Biochemist: The target is the GrpE protein from Actinoalloteichus: MNCEKEPVNAVFEGTSAGFEPSNHVVGSHADPPAAETAAGAAMDAVLLEQALRERRELIRLCLYALDRARSAGVAERLEEGLASVGVAASRPDGQPFDPTHHEAGGVVTAPQPELAGTVAETEVVGFADRGTALRPPVVIVYSKAADR

The starting nanobody, numbered sequentially along its chain, is: QVQLVESGGGLVQAGGSLRLSCAVSGRTFSIRFTGWFRQAPGKEREFVAGISRRGKIKYVADSAKGRFTISRDNAKNSVYLQMDSLKPEDTALYYCAAIDRRGKYDSTNPSDYDYWGQGTQVTVSS

A model of the two together, with the target as the first chain:
């Protein structure tokens, strides 16, 4: 199931020759010396960490814009884009309130007793990045009627 | 800061209809609930109807059930109260109000509302 997909022709700007240097020897020989491999790996780790930091900052900006979007279409497109890079929305409307994963922002009296303890509305959509919580959903919870 | 401006009040005959509008401006993304209250001379201000920010929660007071409908248009930052089958007892100054505080709130309690409009008069003649 491990399909290694390399961008066939996209890596180098001006991919002029349009061909990858053909090497008829499997696993191109010429492993670099151990010191150069270690230096390359160290630089790759630095660049990866920078990219991940920048990615998190961009995600924060997308969430800011999504929270303020007045158009359902704009909000939908932001949510779709976030999902495509592993940032998944959580909108637990109608589900039992779970204080370990939901933040209660408000409480309203349930119109029917069986709704007590469930999420009436998600005010702020929650998000997780590849399973790591970025923020819980902020919800309004149904409560019992206040008689007794 | 949030500002609320009501419109659509007026004089109408019993059995008639009016549609009140509440235009919300300022930092509207913080508003959690918007309600309509009314106050007749010599009476306490009373809850009429309210709607949550996403519109999934709607309340209408018993005195208005079946006659009044609340709705919202988020693209216009407006909340509407459609009042049908109006009665002389509906004569009052109608206020739009909004909640932006976190935590528990009672949507029918005027003390829990953070912002208020100046009101629009509705007069229903017999």
């Amino acid at each position: 199931m491990n399909c290694e997909k390399e961008p066939v022709n996209a890596v180098f700007e001006g991919t002029s020759a349009g061909f990858e240097p053909s090497n008829h020897v499997v696993g191109s020989h010429a492993d670099p010396p151990a010191a150069e491999t270690a230096a390359g790996a160290a630089m790759d780790a630095v660049l990866l960490e920078q990219a991940l930091r920048e990615r998190r900052e961009l995600i924060r900006l997308c969430l800011y814009a999504l929270d303020r979007a007045r158009s359902a279409g704009v909000a939908e497109r932001l949510e779709e884009g976030l999902a495509s890079v592993g940032v998944a929305a959580s909108r637990p409307d109608g589900q039992p309130f779970d204080p370990t994963h939901h933040e209660a922002g408000g409480v309203v009296t349930a119109p029917q007793p069986e709704l007590a303890g469930t999420v009436a509305e998600t005010e702020v959509v929650g998000f997780a990045d590849r399973g790591t919580a970025l923020r819980p959903p902020v919800v309004i919870v149904y409560s019992k009627a206040a008689d007794r | 800061q949030v500002q609320l401006v009501e419109s659509g009040g007026g004089l109408v005959q019993a059995g008639g209809s009016l549609r009140l509008s509440c235009a919300v401006s300022g930092r509207t993304f913080s508003i959690r609930f918007t309600g309509w209250f009314r106050q007749a001379p010599g009476k306490e201000r009373e809850f009429v109807a309210g709607i949550s920010r996403r519109g999934k929660i709607k309340y209408v007071a018993d005195s208005a059930k079946g006659r009044f409908t609340i709705s919202r248009d988020n693209a216009k930052n407006s909340v509407y109260l459609q009042m049908d089958s109006l009665k002389p007892e509906d004569t009052a100054l109608y206020y739009c109000a909004a909640i932006d505080r976190r935590g528990k709130y009672d949507s029918t309690n005027p003390s829990d509302y953070d912002y208020w409009g100046q009101g629009t008069q509705v007069t229903v003649s017999s």

Structural biologist: Every binding outcome here is computed from a predicted structure, and neither is measured.

Biochemist: Is a mutant with R32N and K104T a tighter or looser binder than the start?

Structural biologist: Much looser, the prediction says. Binder Arg32 originally forms a salt bridge with target Glu123 and hydrogen-bonds to the target's Gly105 backbone, while binder Lys104 rests on target Val107. The mutant has no reliable pose, and the two effects can't be separated.

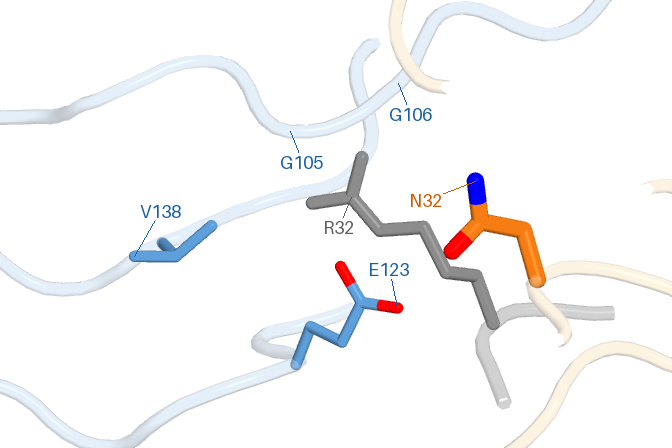
R32N is shown with the old side chain gray, the new one orange, and target residues including Gly105 and Glu123 blue. Only one of the repeated predictions is pictured each time, with dashes for its possible hydrogen bonds; only those that persist from model to model count as bonds in the text.

Biochemist: What is the expected outcome of G26L?

Structural biologist: Probably unchanged binding. Neither residue at this CDR1 position steadily contacts the target, and the start remains the current lead.

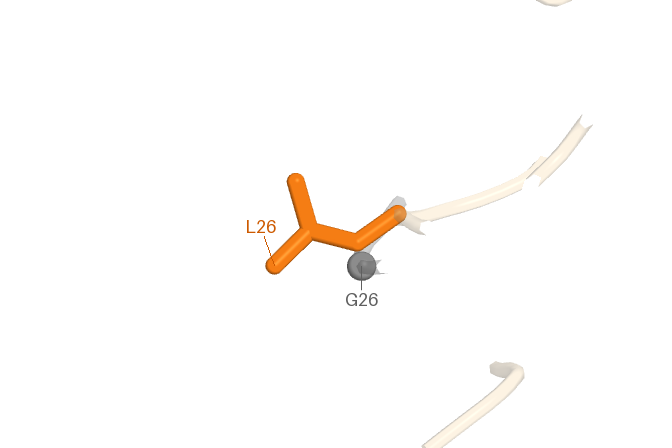
G26L is shown with no target residue near enough to draw.

Biochemist: Would S52M with R102N tighten or loosen the grip?

Structural biologist: Loosen it greatly, as modelled, leaving no dependable pose. Binder Ser52 hydrogen-bonds to target Glu121, and binder Arg102 pairs with target Glu103. Removing either the hydroxyl or the charge could be responsible.

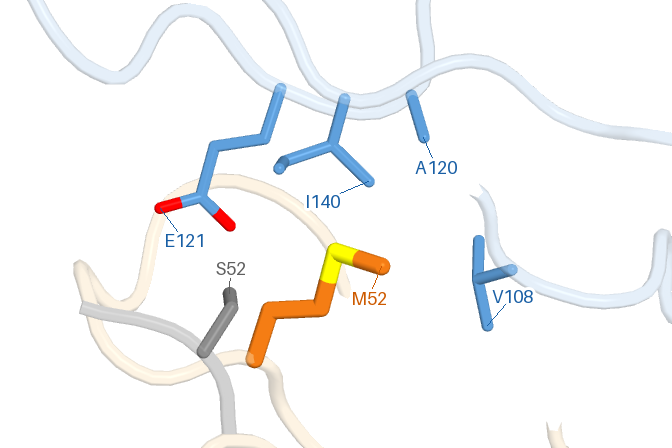
S52M is shown with target Val108, Ala120, Glu121 and Ile140.

Biochemist: Is the mutant combining G103Q, T108N and D112Y tighter or looser?

Structural biologist: Predicted tighter, so it becomes the current lead. In CDR3, Asn108 hydrogen-bonds to target Thr109, where threonine had no steady contact. Binder Gln103 loses glycine's backbone bond to target Gly105, and position 112 stays uninvolved. The pose shifts, bringing binder Phe33 onto target Val108, so no single substitution gets the credit.

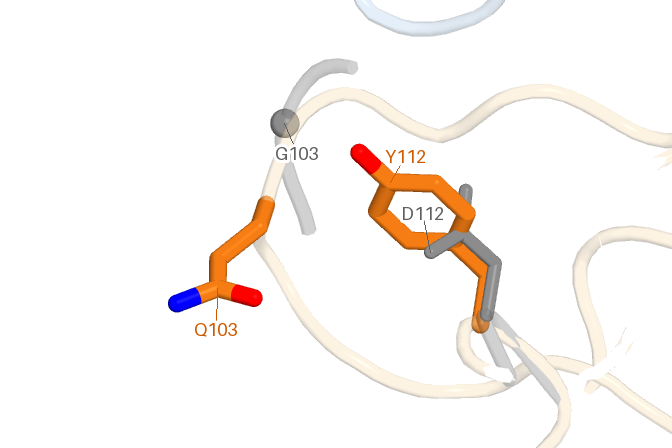
G103Q and D112Y are shown with the old binder laid onto the new pose and no target residue near enough to draw.

Biochemist: What should we expect from Y105S?

Structural biologist: Weaker predicted binding. Binder Tyr105 lies against target Gly105 and Gly106, with backbone bonds to target Gly105 and Val107. Serine keeps only the Val107 bond, and the pose moves. Glycines leave backbone exposed, which plausibly suits a flat ring.

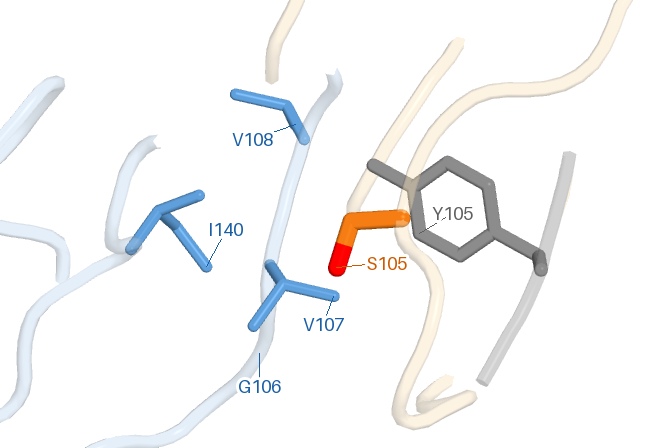
Y105S is overlaid on the new pose with target Gly106, Val107, Val108 and Ile140.

Biochemist: Would R32G with Y59N strengthen or weaken the hold?

Structural biologist: Weaken it sharply in the prediction, with no credible pose. Glycine can't reproduce binder Arg32's salt bridge to target Glu123, and asparagine lacks the ring that binder Tyr59 sets against target Thr109.

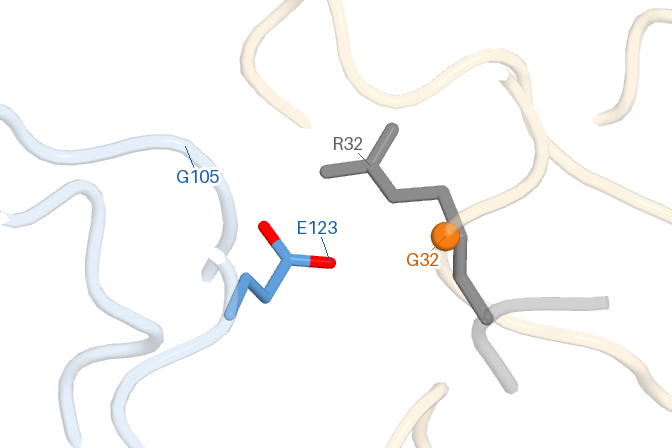
R32G is shown with target Gly105 and Glu123.

Biochemist: Is the R32L, R54Y mutant tighter or looser than the current lead?

Structural biologist: Computed to be far looser, again without a trustworthy pose. Binder Arg54 only grazes target Glu121 through Glu123, so I suspect the loss of binder Arg32's charge, though this pair doesn't isolate it.

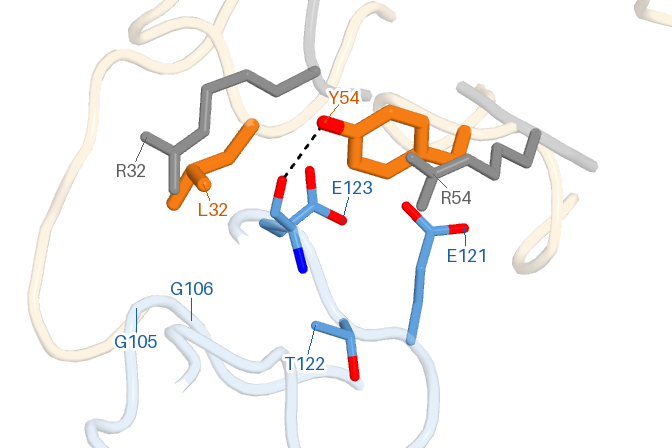
R32L and R54Y are shown with target Gly105, Glu121, Thr122 and Glu123.

Biochemist: What is the likely result of N108G?

Structural biologist: Greatly diminished binding is predicted. Binder Asn108's hydrogen bond to target Thr109 disappears, and glycine merely brushes target Arg148. This single substitution suggests the amide matters, although glycine may also make the loop floppier.

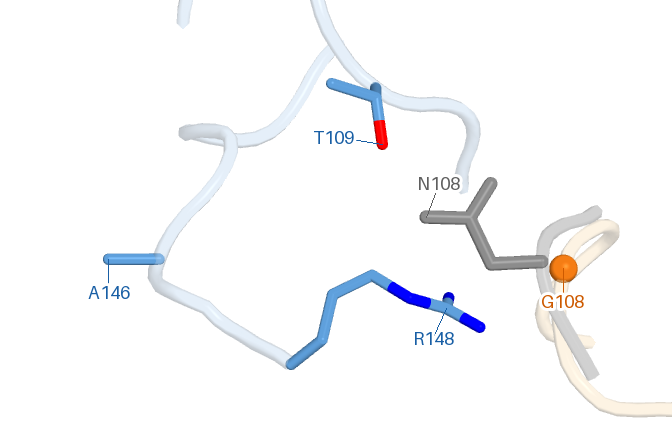
N108G is shown with target Thr109, Ala146 and Arg148.

Biochemist: Would R54P tighten or loosen the grip?

Structural biologist: Loosen it severely, as modelled, with no reliable placement. Binder Arg54's light contacts don't explain that. Proline removes a backbone NH and restricts the chain, so it may distort CDR2 beside target Glu121.

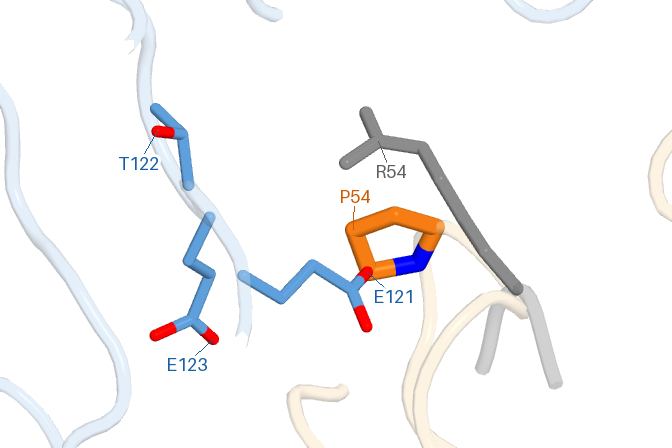
R54P is shown with target Glu121, Thr122 and Glu123.

Biochemist: Does K104F make a tighter or looser binder?

Structural biologist: A tighter one by prediction, and it is carried forward. Binder Lys104 lies against target Ala104 and Gly105, and phenylalanine extends that coverage to target Gly106 and Val107. A broad, nonpolar ring probably suits this uncharged stretch better. Binder Tyr105 also gains contact with target Ile140.

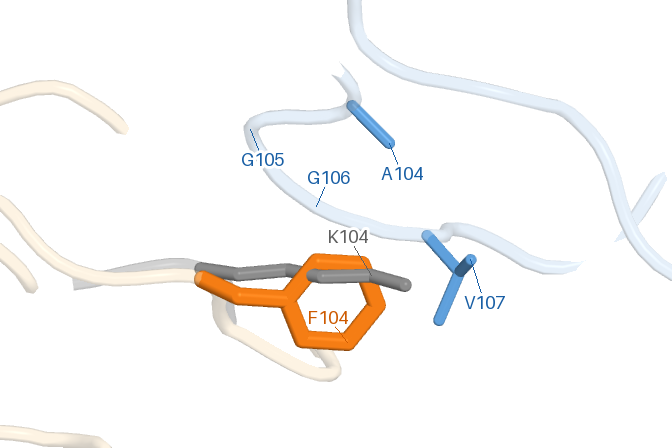
K104F is shown with target Ala104, Gly105, Gly106 and Val107.

Biochemist: What is expected of R54Y with N108Q?

Structural biologist: Probably much weaker binding. Binder Tyr54 still contacts target Glu121 but loses the salt bridge arginine makes in the current lead. Binder Gln108 loses asparagine's hydrogen bonds to target Thr109 and Arg148, perhaps because its amide sits one carbon farther out. The pose shifts too, separating binder Lys56 from target Asp93.

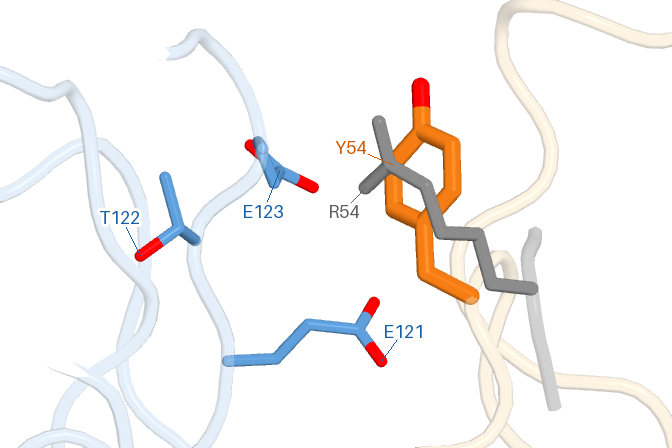
R54Y is shown with target Glu121, Thr122 and Glu123.

Biochemist: Would R54Y, D106V and S107M together firm up or relax the hold?

Structural biologist: Relax it, according to the prediction. Binder Val106 and Met107 preserve contact with target Val107 and Val108, but these nonpolar side chains give up a salt bridge and a hydrogen bond to target Arg148. Binder Arg54's salt bridge goes as well.

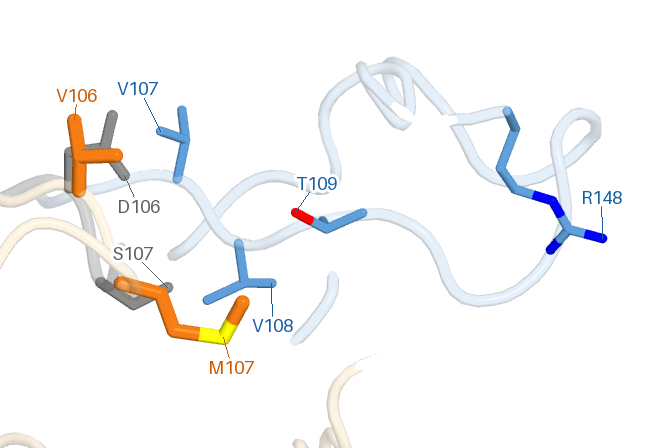
D106V and S107M are shown with target Val107, Val108, Thr109 and Arg148.

Biochemist: Is the mutant with F29V, I57L and F104Y tighter or looser?

Structural biologist: Predicted far looser. Binder Leu57 trades target Val108 for Tyr142, binder Tyr104 loses target Val107, and binder Val29 loses a glancing contact with target Arg70. Even conservative substitutions may spoil the fit against these valines, though the blame can't be apportioned.

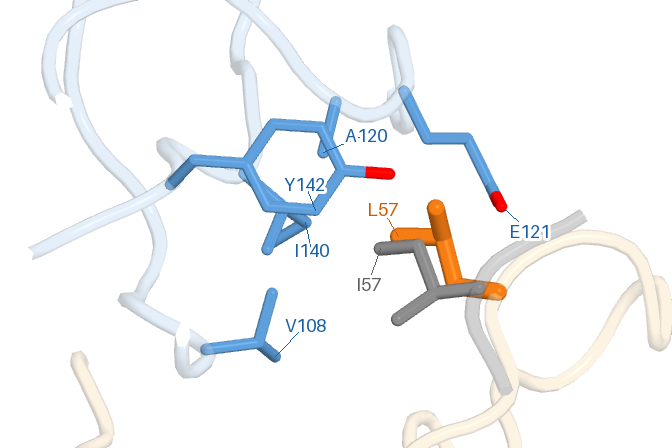
I57L is shown with target Val108, Ala120, Glu121, Ile140 and Tyr142.

Biochemist: What outcome do you expect for F33I with Y105N?

Structural biologist: A large drop in predicted binding. Binder Ile33 loses the ring's contact with target Val108. Binder Asn105 loses the packing against target Gly106 and Ile140 and the backbone bonds to target Gly105 and Val107. The pose shifts, suggesting that one or both rings help seat the binder.

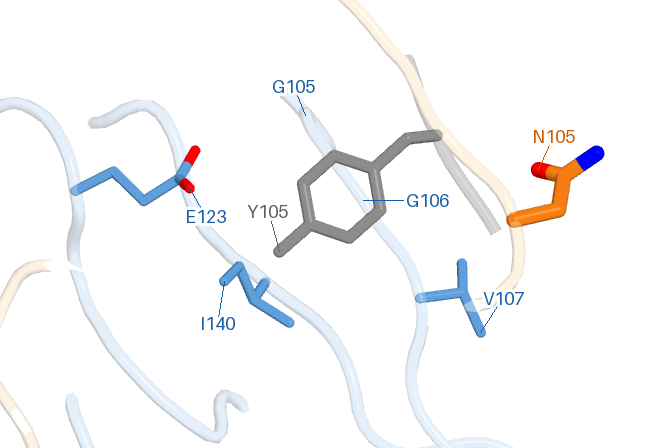
Y105N is shown with target Gly105, Gly106, Val107 and Ile140.

Biochemist: Would F29L, R53K and D106E tighten or loosen the grip?

Structural biologist: Loosen it, as computed. Binder positions 29 and 53 have little contact to lose. Binder Glu106 keeps aspartate's charge but not its salt bridge to target Arg148, so length may matter. Binder Asn108 also loses its bond to target Thr109.

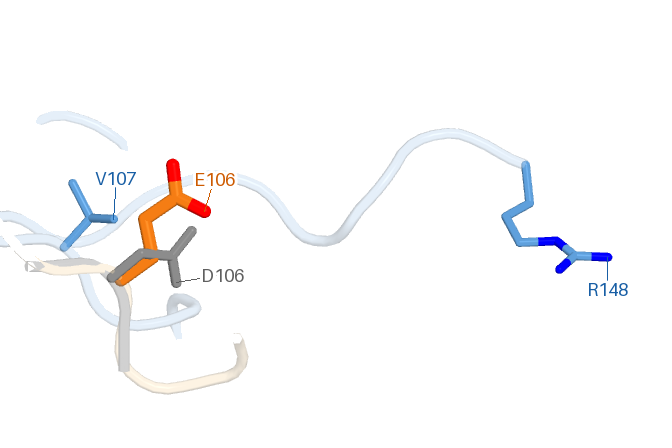
D106E is shown with target Val107 and Arg148.

Biochemist: Against the current lead, is R54N with I57Y tighter or looser?

Structural biologist: Much looser in the prediction. Binder Asn54 offers target Glu121 a hydrogen bond in place of a salt bridge. Binder Ile57 nestles among target Val108, Ala120, Glu121 and Ile140, whereas tyrosine keeps only Val108 and reaches toward target Thr109 and Tyr142. It may be too bulky for that patch.

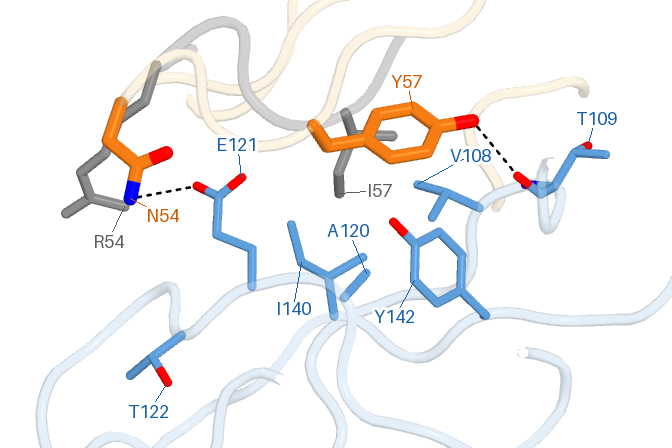
I57Y and R54N are shown with target residues including Val108, Glu121, Ile140 and Tyr142.

Biochemist: What is the expected outcome of K58L with Y105F?

Structural biologist: Improved binding is predicted, making this the current lead. Binder position 58 has no steady contact either way. Binder Phe105 retains tyrosine's contacts and adds packing against target Gly105, so the hydroxyl appears dispensable. Binder Arg54 and Lys56 gain backbone hydrogen bonds to target Glu121. Either substitution could be behind the gain.

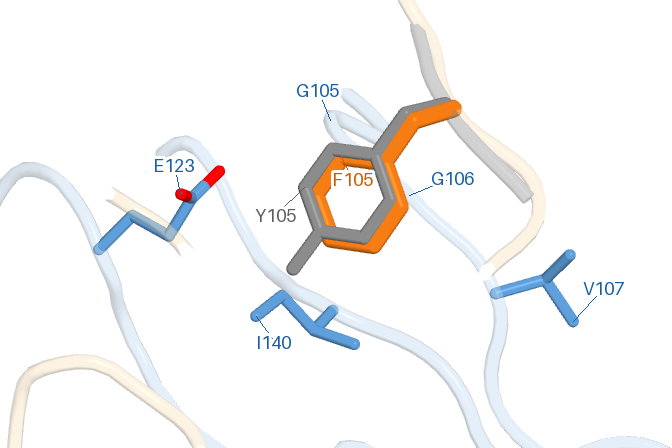
Y105F is shown with target Gly105, Gly106, Val107 and Ile140.

Biochemist: Would R53Y with N108I tighten or loosen the hold?

Structural biologist: Loosen it, the prediction says. Binder Ile108 still leans on target Arg148 but can't make asparagine's hydrogen bond to it. Binder Tyr53 has no steady contact, and binder Arg54 loses its backbone bond to target Glu121.

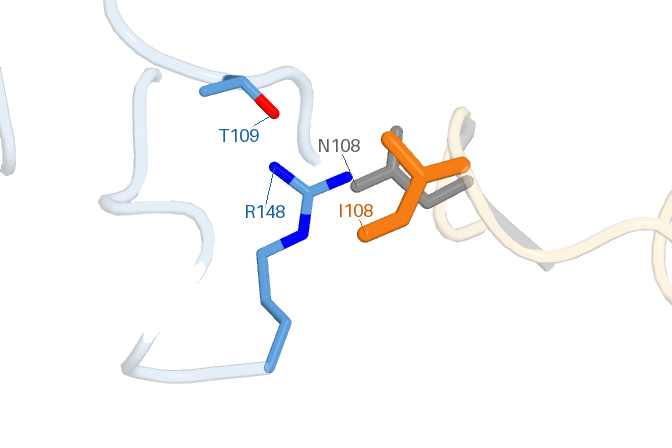
N108I is shown with target Thr109 and Arg148.

Biochemist: Which design comes out best overall?

Structural biologist: The one carrying K58L, G103Q, K104F, Y105F, T108N and D112Y. It is predicted to bind far better than the start, with a confidently modelled interface: QVQLVESGGGLVQAGGSLRLSCAVSGRTFSIRFTGWFRQAPGKEREFVAGISRRGKILYVADSAKGRFTISRDNAKNSVYLQMDSLKPEDTALYYCAAIDRRQFFDSNNPSYYDYWGQGTQVTVSS

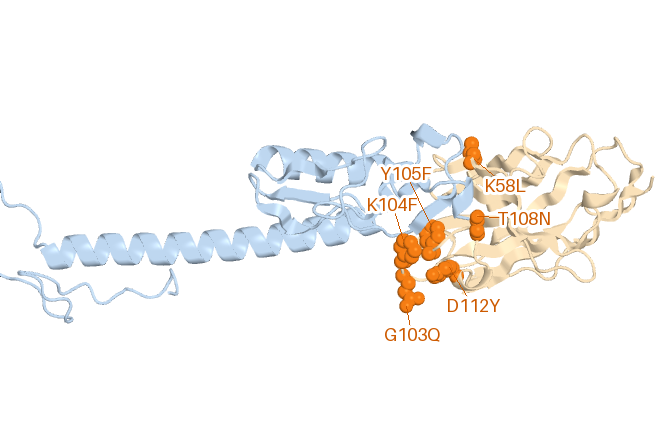
The final complex is shown with the target pale blue, the binder pale orange, and side chains that differ from the start as orange spheres.

Biochemist: So what does this target want from a binder?

Structural biologist: The predictions favor a CDR3 that pairs its backbone with target Gly105 and Val107, with phenylalanines at binder positions 104 and 105 covering target Ala104 through Val107 and Ile140. Beside them, they favor short polar side chains: binder Asp106, Ser107 and Asn108 all engage target Arg148.

Elsewhere, they favor keeping binder Phe33 and Ile57 against target Val108, binder Ser52 and the CDR2 backbone bonded to target Glu121, and the positive charges of binder Arg32 and Lys56 opposite target Glu123 and Asp93, respectively.

Single substitutions argue against proline at binder position 54, serine at 105 and glycine at 108. Combined mutants also caution, less specifically, against replacing binder Arg32 or Arg54, reshaping Ile57, or putting longer or nonpolar side chains at 106 through 108.